# A minibinder against a streptococcal STAS-like domain: mutations at the interface

The surface covered by the binder is a greasy strip bordered by charged side chains, most of them basic. It belongs to a STAS-like domain-containing protein from *Streptococcus*, and the binder is a minibinder of 82 residues that meets it with two helices, called helix 1 and helix 2 here.

Target sequence: MGTLIVKDIIESTLATTRDKGEKFFPYLKEQVDCYENVYIDFTGIKRIIPSFVNTGIAPLLEYMTREELERKLIYLPNDISSVFLTVISDSFDNTLKAINEGIRTDIEKDNH

Starting binder sequence: KKKKKKGKGKDKDKDKELEELEKIEEFLTITTLAASKIFRSLKNSAENKEIRKMLFKLKNQLNDIFDKLFKELEKARKEIAQ

On the target, L14, I49 and P50 supply the greasy part. R18, K20, K46, R47 and K97 supply positive charge, while D19 and E101 are acidic. In the starting binder, helix 1 places L33 against I49 and P50, and E22 in a salt bridge with K46. Helix 2 places D64 and D67 in salt bridges with R18, and E74 in one with K20.

All structures here are computed predictions, and each effect is a score of the modelled interface, not a laboratory measurement. Every step mutates the parent sequence, which is the best-ranked design up to that point.

## 1. E26W/N63W

The first step combines E26W in helix 1 with N63W in helix 2. The double mutant is less likely to bind, by the model, and the parent sequence stays as it is. Binder E26 lies against target R47, and W26 keeps that contact. N63 has only slight contact with target R18 and S51, whereas W63 rests on R18 and hydrogen-bonds to S51. The contacts therefore grow while the prediction falls. One possible reason is that two bulky aromatic rings fit poorly at a largely polar edge.

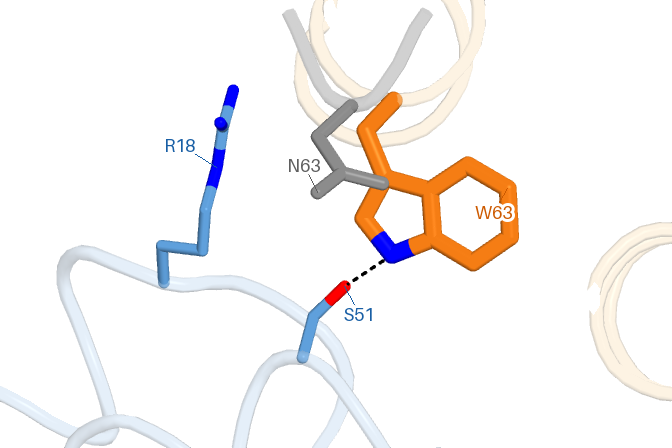
Close-up of N63W, with the old side chain in gray, the new one in orange and target residues R18 and S51 in blue. The close-ups each come from a single predicted structure, whose polar contacts are dashed; a bond that most other predictions lack is treated as absent in the text.

## 2. E22K/S36L

Both mutations of this step, E22K and S36L, are in helix 1. By the model, the pair is much less likely to bind, so the parent sequence is kept. Binder E22 forms a salt bridge with target K46, and S36 lightly touches P50 and N94. With both changed, the model finds no dependable placement on the target. K22 would bring a positive charge towards K46, which probably repels it, but the share due to S36L cannot be separated.

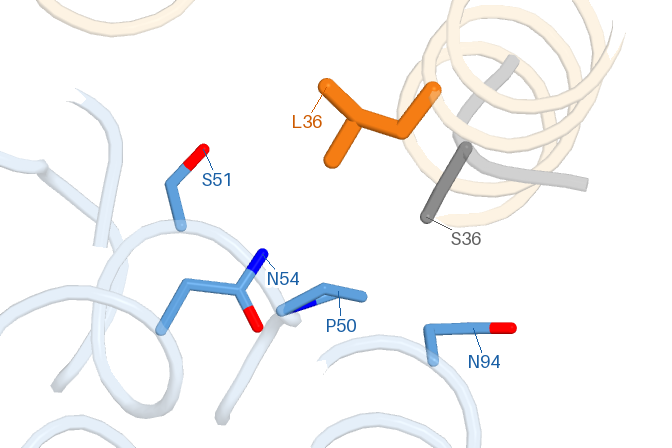
Close-up of S36L, with target residues P50, S51, N54 and N94.

## 3. D67V

This step makes a single mutation, D67V, in helix 2. The model rates the variant much less likely to bind, and the parent sequence is unchanged. Binder D67 touches target T17, forms a salt bridge with R18 and hydrogen-bonds to the R18 backbone. Valine can do neither of the last two through its side chain, and the predicted pose is no longer reliable. The likely reason is the loss of the negative charge facing R18.

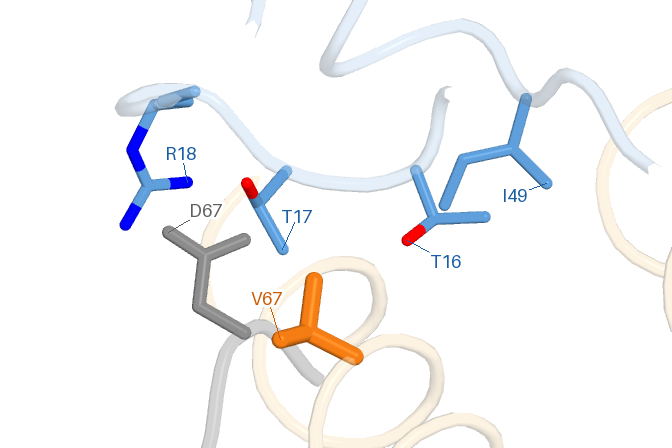
Close-up of D67V, with target residues T16, T17, R18 and I49.

## 4. E25K/K43N

E25K and K43N, both in helix 1, are tested together. Binding becomes less likely, by the model, and the parent sequence remains in place. Binder E25 rests on target L14, but K25 makes only faint contact with L14 and R47. K43 grazes E101, while N43 lies against K97 instead. L33 and S36 also gain contacts with target D90 and P50, which do not rescue the prediction. A lysine at 25 probably suits neither greasy L14 nor basic R47, though K43N may share the blame.

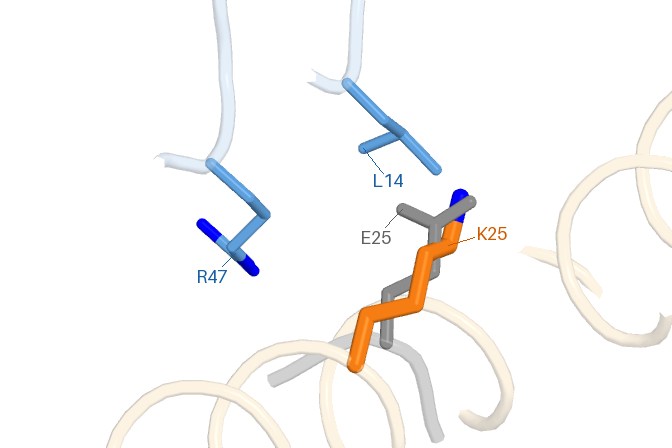
Close-up of E25K, with target residues L14 and R47.

## 5. E25L/R40E

Two helix 1 mutations, E25L and R40E, make up this step. Together they make the design more likely to bind, by the model, and both are carried into the parent sequence. L25 touches target L14 and R47, where E25 touched only L14. At position 40, the arginine lies against N94 but also sits near K97, a like charge. E40 keeps the N94 contact and removes that clash. Greasy contact at 25 and relief of repulsion at 40 are both plausible reasons, and the step does not separate them.

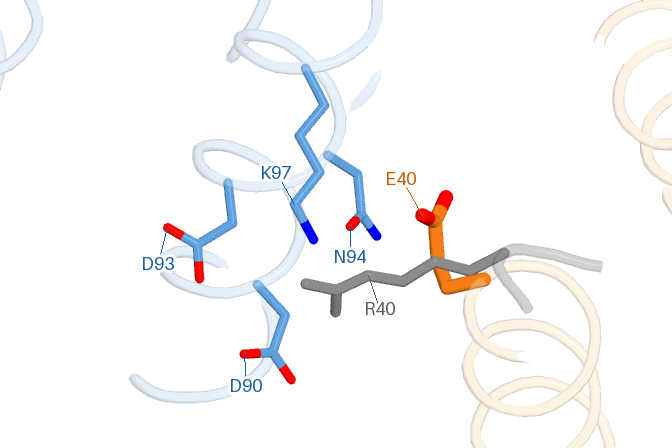
Close-up of R40E, with target residues D90, D93, N94 and K97.

## 6. E40Q/D64Y

This step joins E40Q in helix 1 to D64Y in helix 2. The model makes the result much less likely to bind, and the parent sequence stands. Q40 hydrogen-bonds to target N94, so contact there survives. Binder D64, however, forms a salt bridge with R18, and Y64 settles on nothing in the target. The neighbouring salt bridge from D67 to R18 disappears as well, although D67 now hydrogen-bonds to the R18 backbone. Weaker charge pairing at R18 is the likeliest cause, with some part for E40Q still possible.

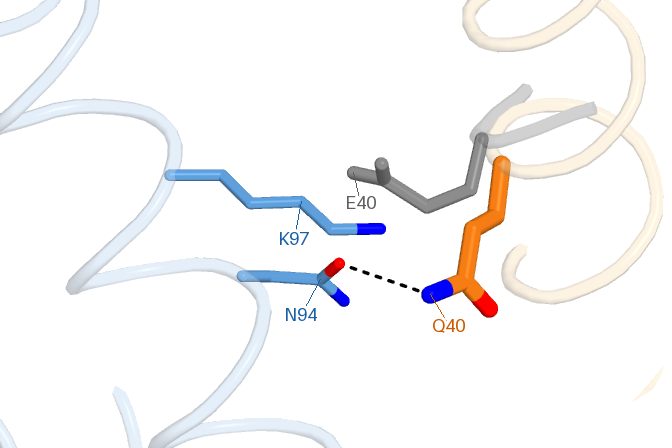
Close-up of E40Q, with target residues N94 and K97.

## 7. D67F/R77A

D67F and R77A both alter helix 2. The pair is much less likely to bind, by the model, and the parent sequence is retained. Binder D67 holds target R18 by a salt bridge and touches T17. R77 hydrogen-bonds to T13, although it also lies near K46, a like charge. No trustworthy pose emerges for the double mutant. Phenylalanine, like the valine tried earlier, has no charge to offer R18, which probably matters here, but R77A is not tested alone.

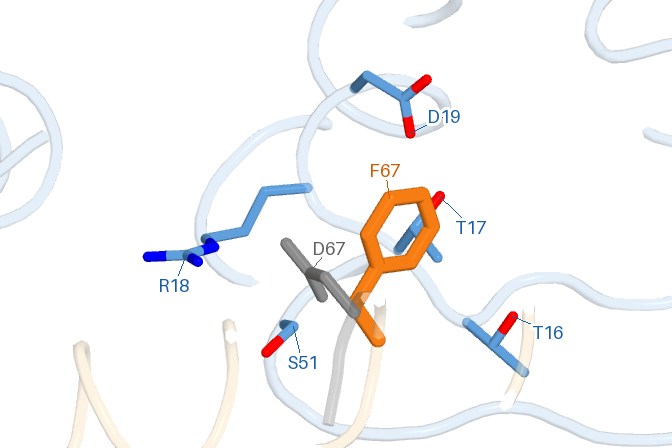
Close-up of D67F, laid onto the earlier design's pose, with target residues T16, T17, R18, D19 and S51.

## 8. R52M/D67P

Again two helix 2 positions change, through R52M and D67P. By the model, this version is much less likely to bind, and the parent sequence does not change. Binder R52 forms a salt bridge with target E101, and D67 forms one with R18. Neither methionine nor proline can replace those charges, and the predicted placement becomes unreliable. Proline also tends to disrupt helices, so the damage may reach beyond the lost contacts. The effect of R52M by itself remains unknown.

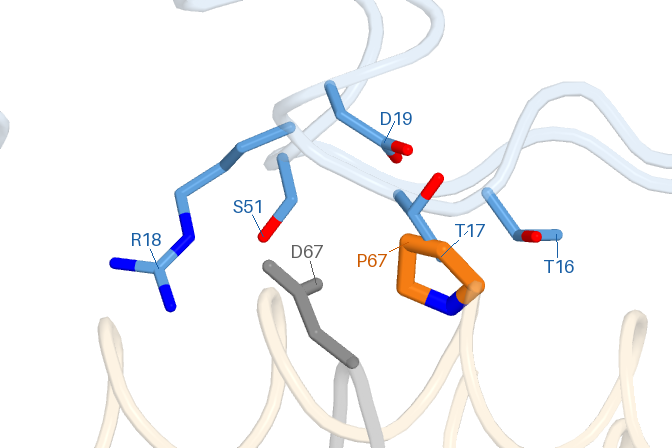
Close-up of D67P, laid onto the earlier design's pose, with target residues T16, T17, R18, D19 and S51.

## 9. E26H/L33Y

Helix 1 receives E26H and L33Y in this step. The new design is more likely to bind, by the model, and both mutations enter the parent sequence. H26 touches target R47 less than E26 does. Y33 gains far more: L33 rests on P50, while the tyrosine reaches I49, P50, V83 and V87 and hydrogen-bonds to the I48 backbone. A side chain that is both aromatic and polar plausibly suits this greasy patch, and the contacts point to Y33 more than to H26, without proving it.

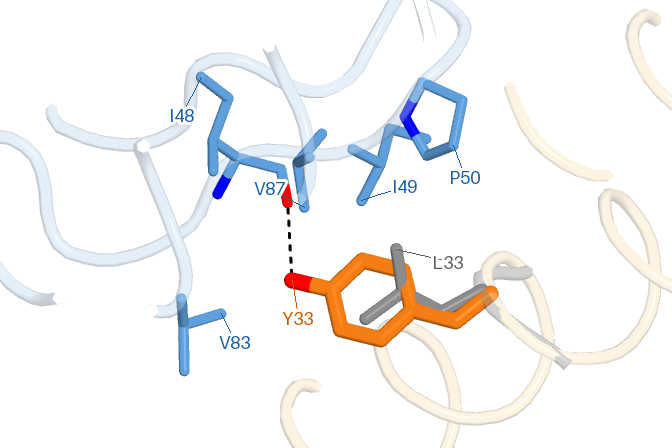
Close-up of L33Y, with target residues I48, I49, P50, V83 and V87.

## 10. N44Y

The only mutation is N44Y, in helix 1. It leaves the design less likely to bind, by the model, and the parent sequence is not altered. Binder N44 has slight contact with target K97, whereas Y44 lies against both K97 and E101. Elsewhere, Y33 loses its contact with V83 and D67 its hydrogen bond to the R18 backbone. The larger ring may shift the helices slightly, trading established contacts for new ones at a charged edge.

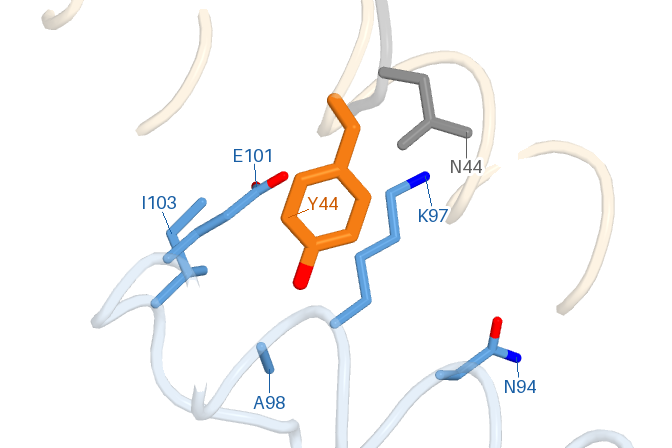
Close-up of N44Y, with target residues N94, K97, A98, E101 and I103.

## 11. E74F

E74F, a mutation in helix 2, is tested alone. The model finds it much less likely to bind, so the parent sequence holds. Binder E74 does three things at once: it forms a salt bridge with target K20, hydrogen-bonds to S12 and touches L14. Phenylalanine could keep only the greasy contact, and the model no longer places the binder with confidence. Losing the charge that pairs with K20 is the probable reason.

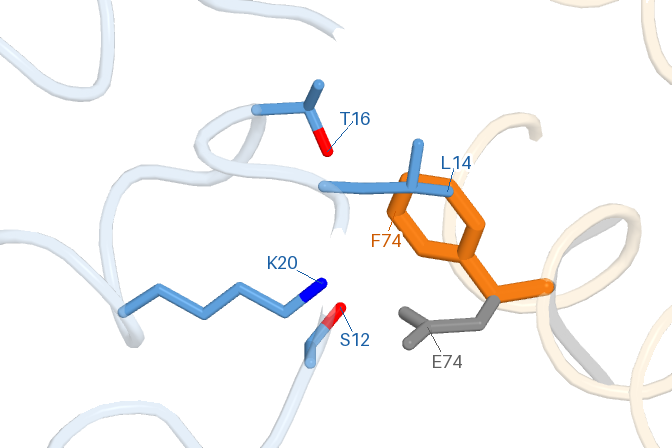
Close-up of E74F, laid onto the earlier design's pose, with target residues S12, L14, T16 and K20.

## 12. T32V

This step changes one helix 1 residue, through T32V. The variant is about as likely to bind as before, by the model, and the parent sequence is left alone. Binder T32 rests on target I49, and so does V32. The one recorded difference is that neighbouring Y33 no longer touches I49. Threonine and valine are close in size, which probably explains why so little changes.

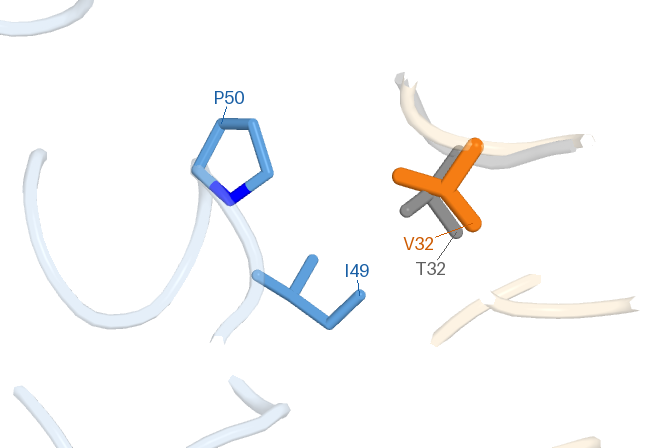
Close-up of T32V, with target residues I49 and P50.

## 13. K37F

K37F is a single mutation in helix 1. It is more likely to bind, by the model, and F37 joins the parent sequence. Binder K37 forms a salt bridge with target D90, yet F37 makes no lasting contact with the target. The contacts do not explain this gain. They show only that the salt bridge to D90 is dispensable in the prediction.

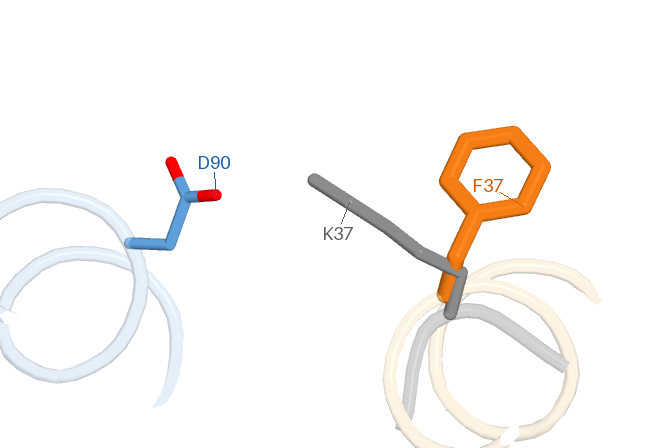
Close-up of K37F, with target residue D90.

## 14. T32S/N44H

T32S and N44H, both in helix 1, are introduced together. This pair is less likely to bind, by the model, and the parent sequence persists. S32 still lies against target I49, but H44 finds no stable partner, where N44 had slight contact with K97. The salt bridge between binder K43 and target E101 is also lost. That lost charge pairing is a plausible reason, though neither mutation can be singled out.

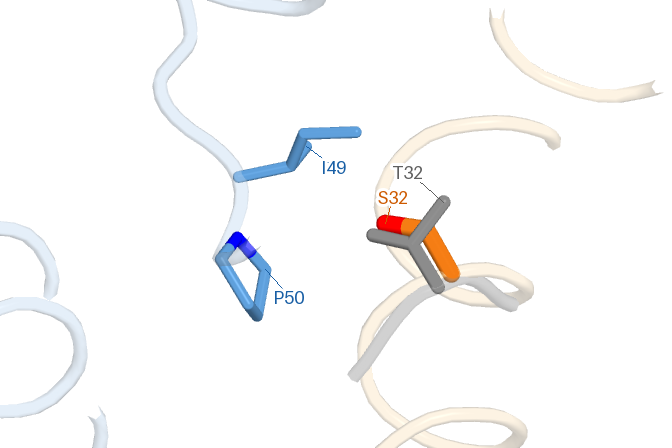
Close-up of T32S, with target residues I49 and P50.

## 15. H26E

H26E restores the original glutamate in helix 1. The outcome is a design about as likely to bind, by the model, and the parent sequence keeps its histidine. Binder H26 hydrogen-bonds to target R47, while E26 lies against it, and T29 gains contact with R47 too. Both side chains are polar and can sit beside an arginine, which may be why the exchange matters little. In this setting, then, H26 adds no clear advantage.

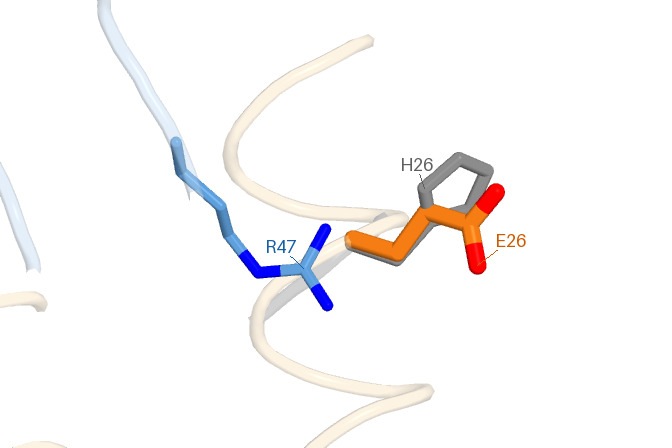
Close-up of H26E, with target residue R47.

## 16. D67E

The mutation D67E, in helix 2, keeps the charge and lengthens the side chain. Even so, the variant is much less likely to bind, by the model, and the parent sequence stays. E67 retains the contact with target T17, the salt bridge with R18 and the hydrogen bond to its backbone. It also comes close to D19, a like charge. Contacts from T29 to I49, from S36 to P50 and from the N63 backbone to R18 disappear. The extra length probably disturbs the fit, though the size of the drop is not fully explained.

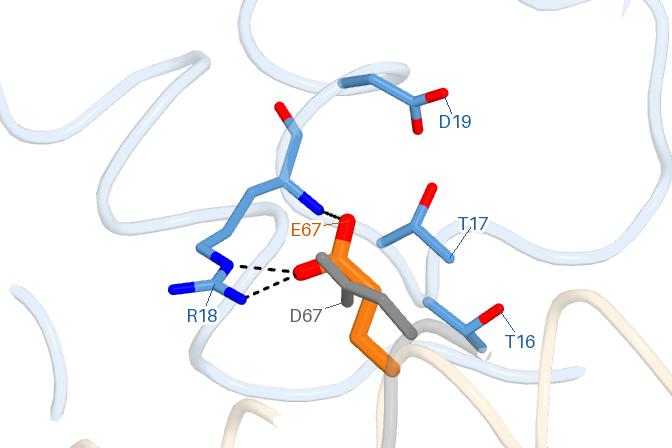
Close-up of D67E, with target residues T16, T17, R18 and D19.

## The final design

The best design is the parent sequence that emerges from step 13. It differs from the start by E25L, E26H, L33Y, K37F and R40E, and is much more likely to bind than the starting design, by the model.

Final binder sequence: KKKKKKGKGKDKDKDKELEELEKILHFLTITTYAASFIFESLKNSAENKEIRKMLFKLKNQLNDIFDKLFKELEKARKEIAQ

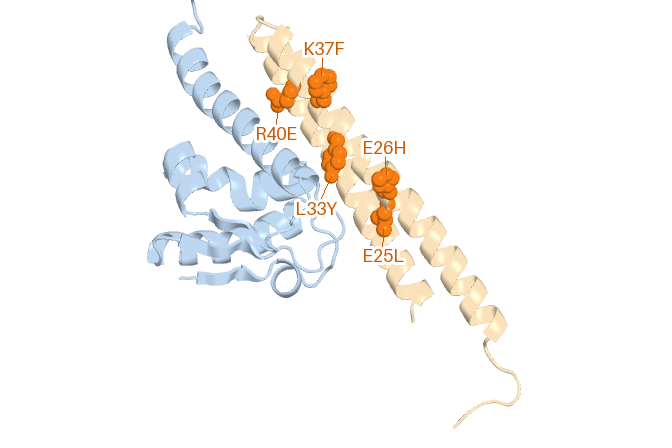
The whole final complex, with the target in pale blue, the binder in pale orange and the side chains that differ from the start as orange spheres.

## What this target wants from a binder

The predictions favor a binder that puts acidic side chains on helix 2 opposite the target's basic loop. Position 67 is the strictest: aspartate is preferred there over valine and glutamate, each tested alone, and over phenylalanine and proline, each tested with a partner. Position 74 favors glutamate, which faces K20 and S12. Aspartate at 64 appears valuable for R18, though its replacement came with a second mutation.

On helix 1, the predictions favor a greasy or aromatic face towards L14, I49, P50, V83 and V87. Tyrosine at 33 and leucine at 25 fit this pattern, but each arrived with another mutation. Position 32 accepts threonine or valine equally well, and position 26 accepts histidine or glutamate. Phenylalanine at 37 is favored for reasons the contacts do not show.

Things to avoid, by the same predictions, are uncharged replacements for the acids facing R18 and K20, and a large tyrosine at 44. Positive charge near K46, R47 or K97 also looks unwise, although lysine at 22 and 25 was only tested alongside other changes. Finally, more contact is not always better: several variants gain contacts and still fall in the ranking.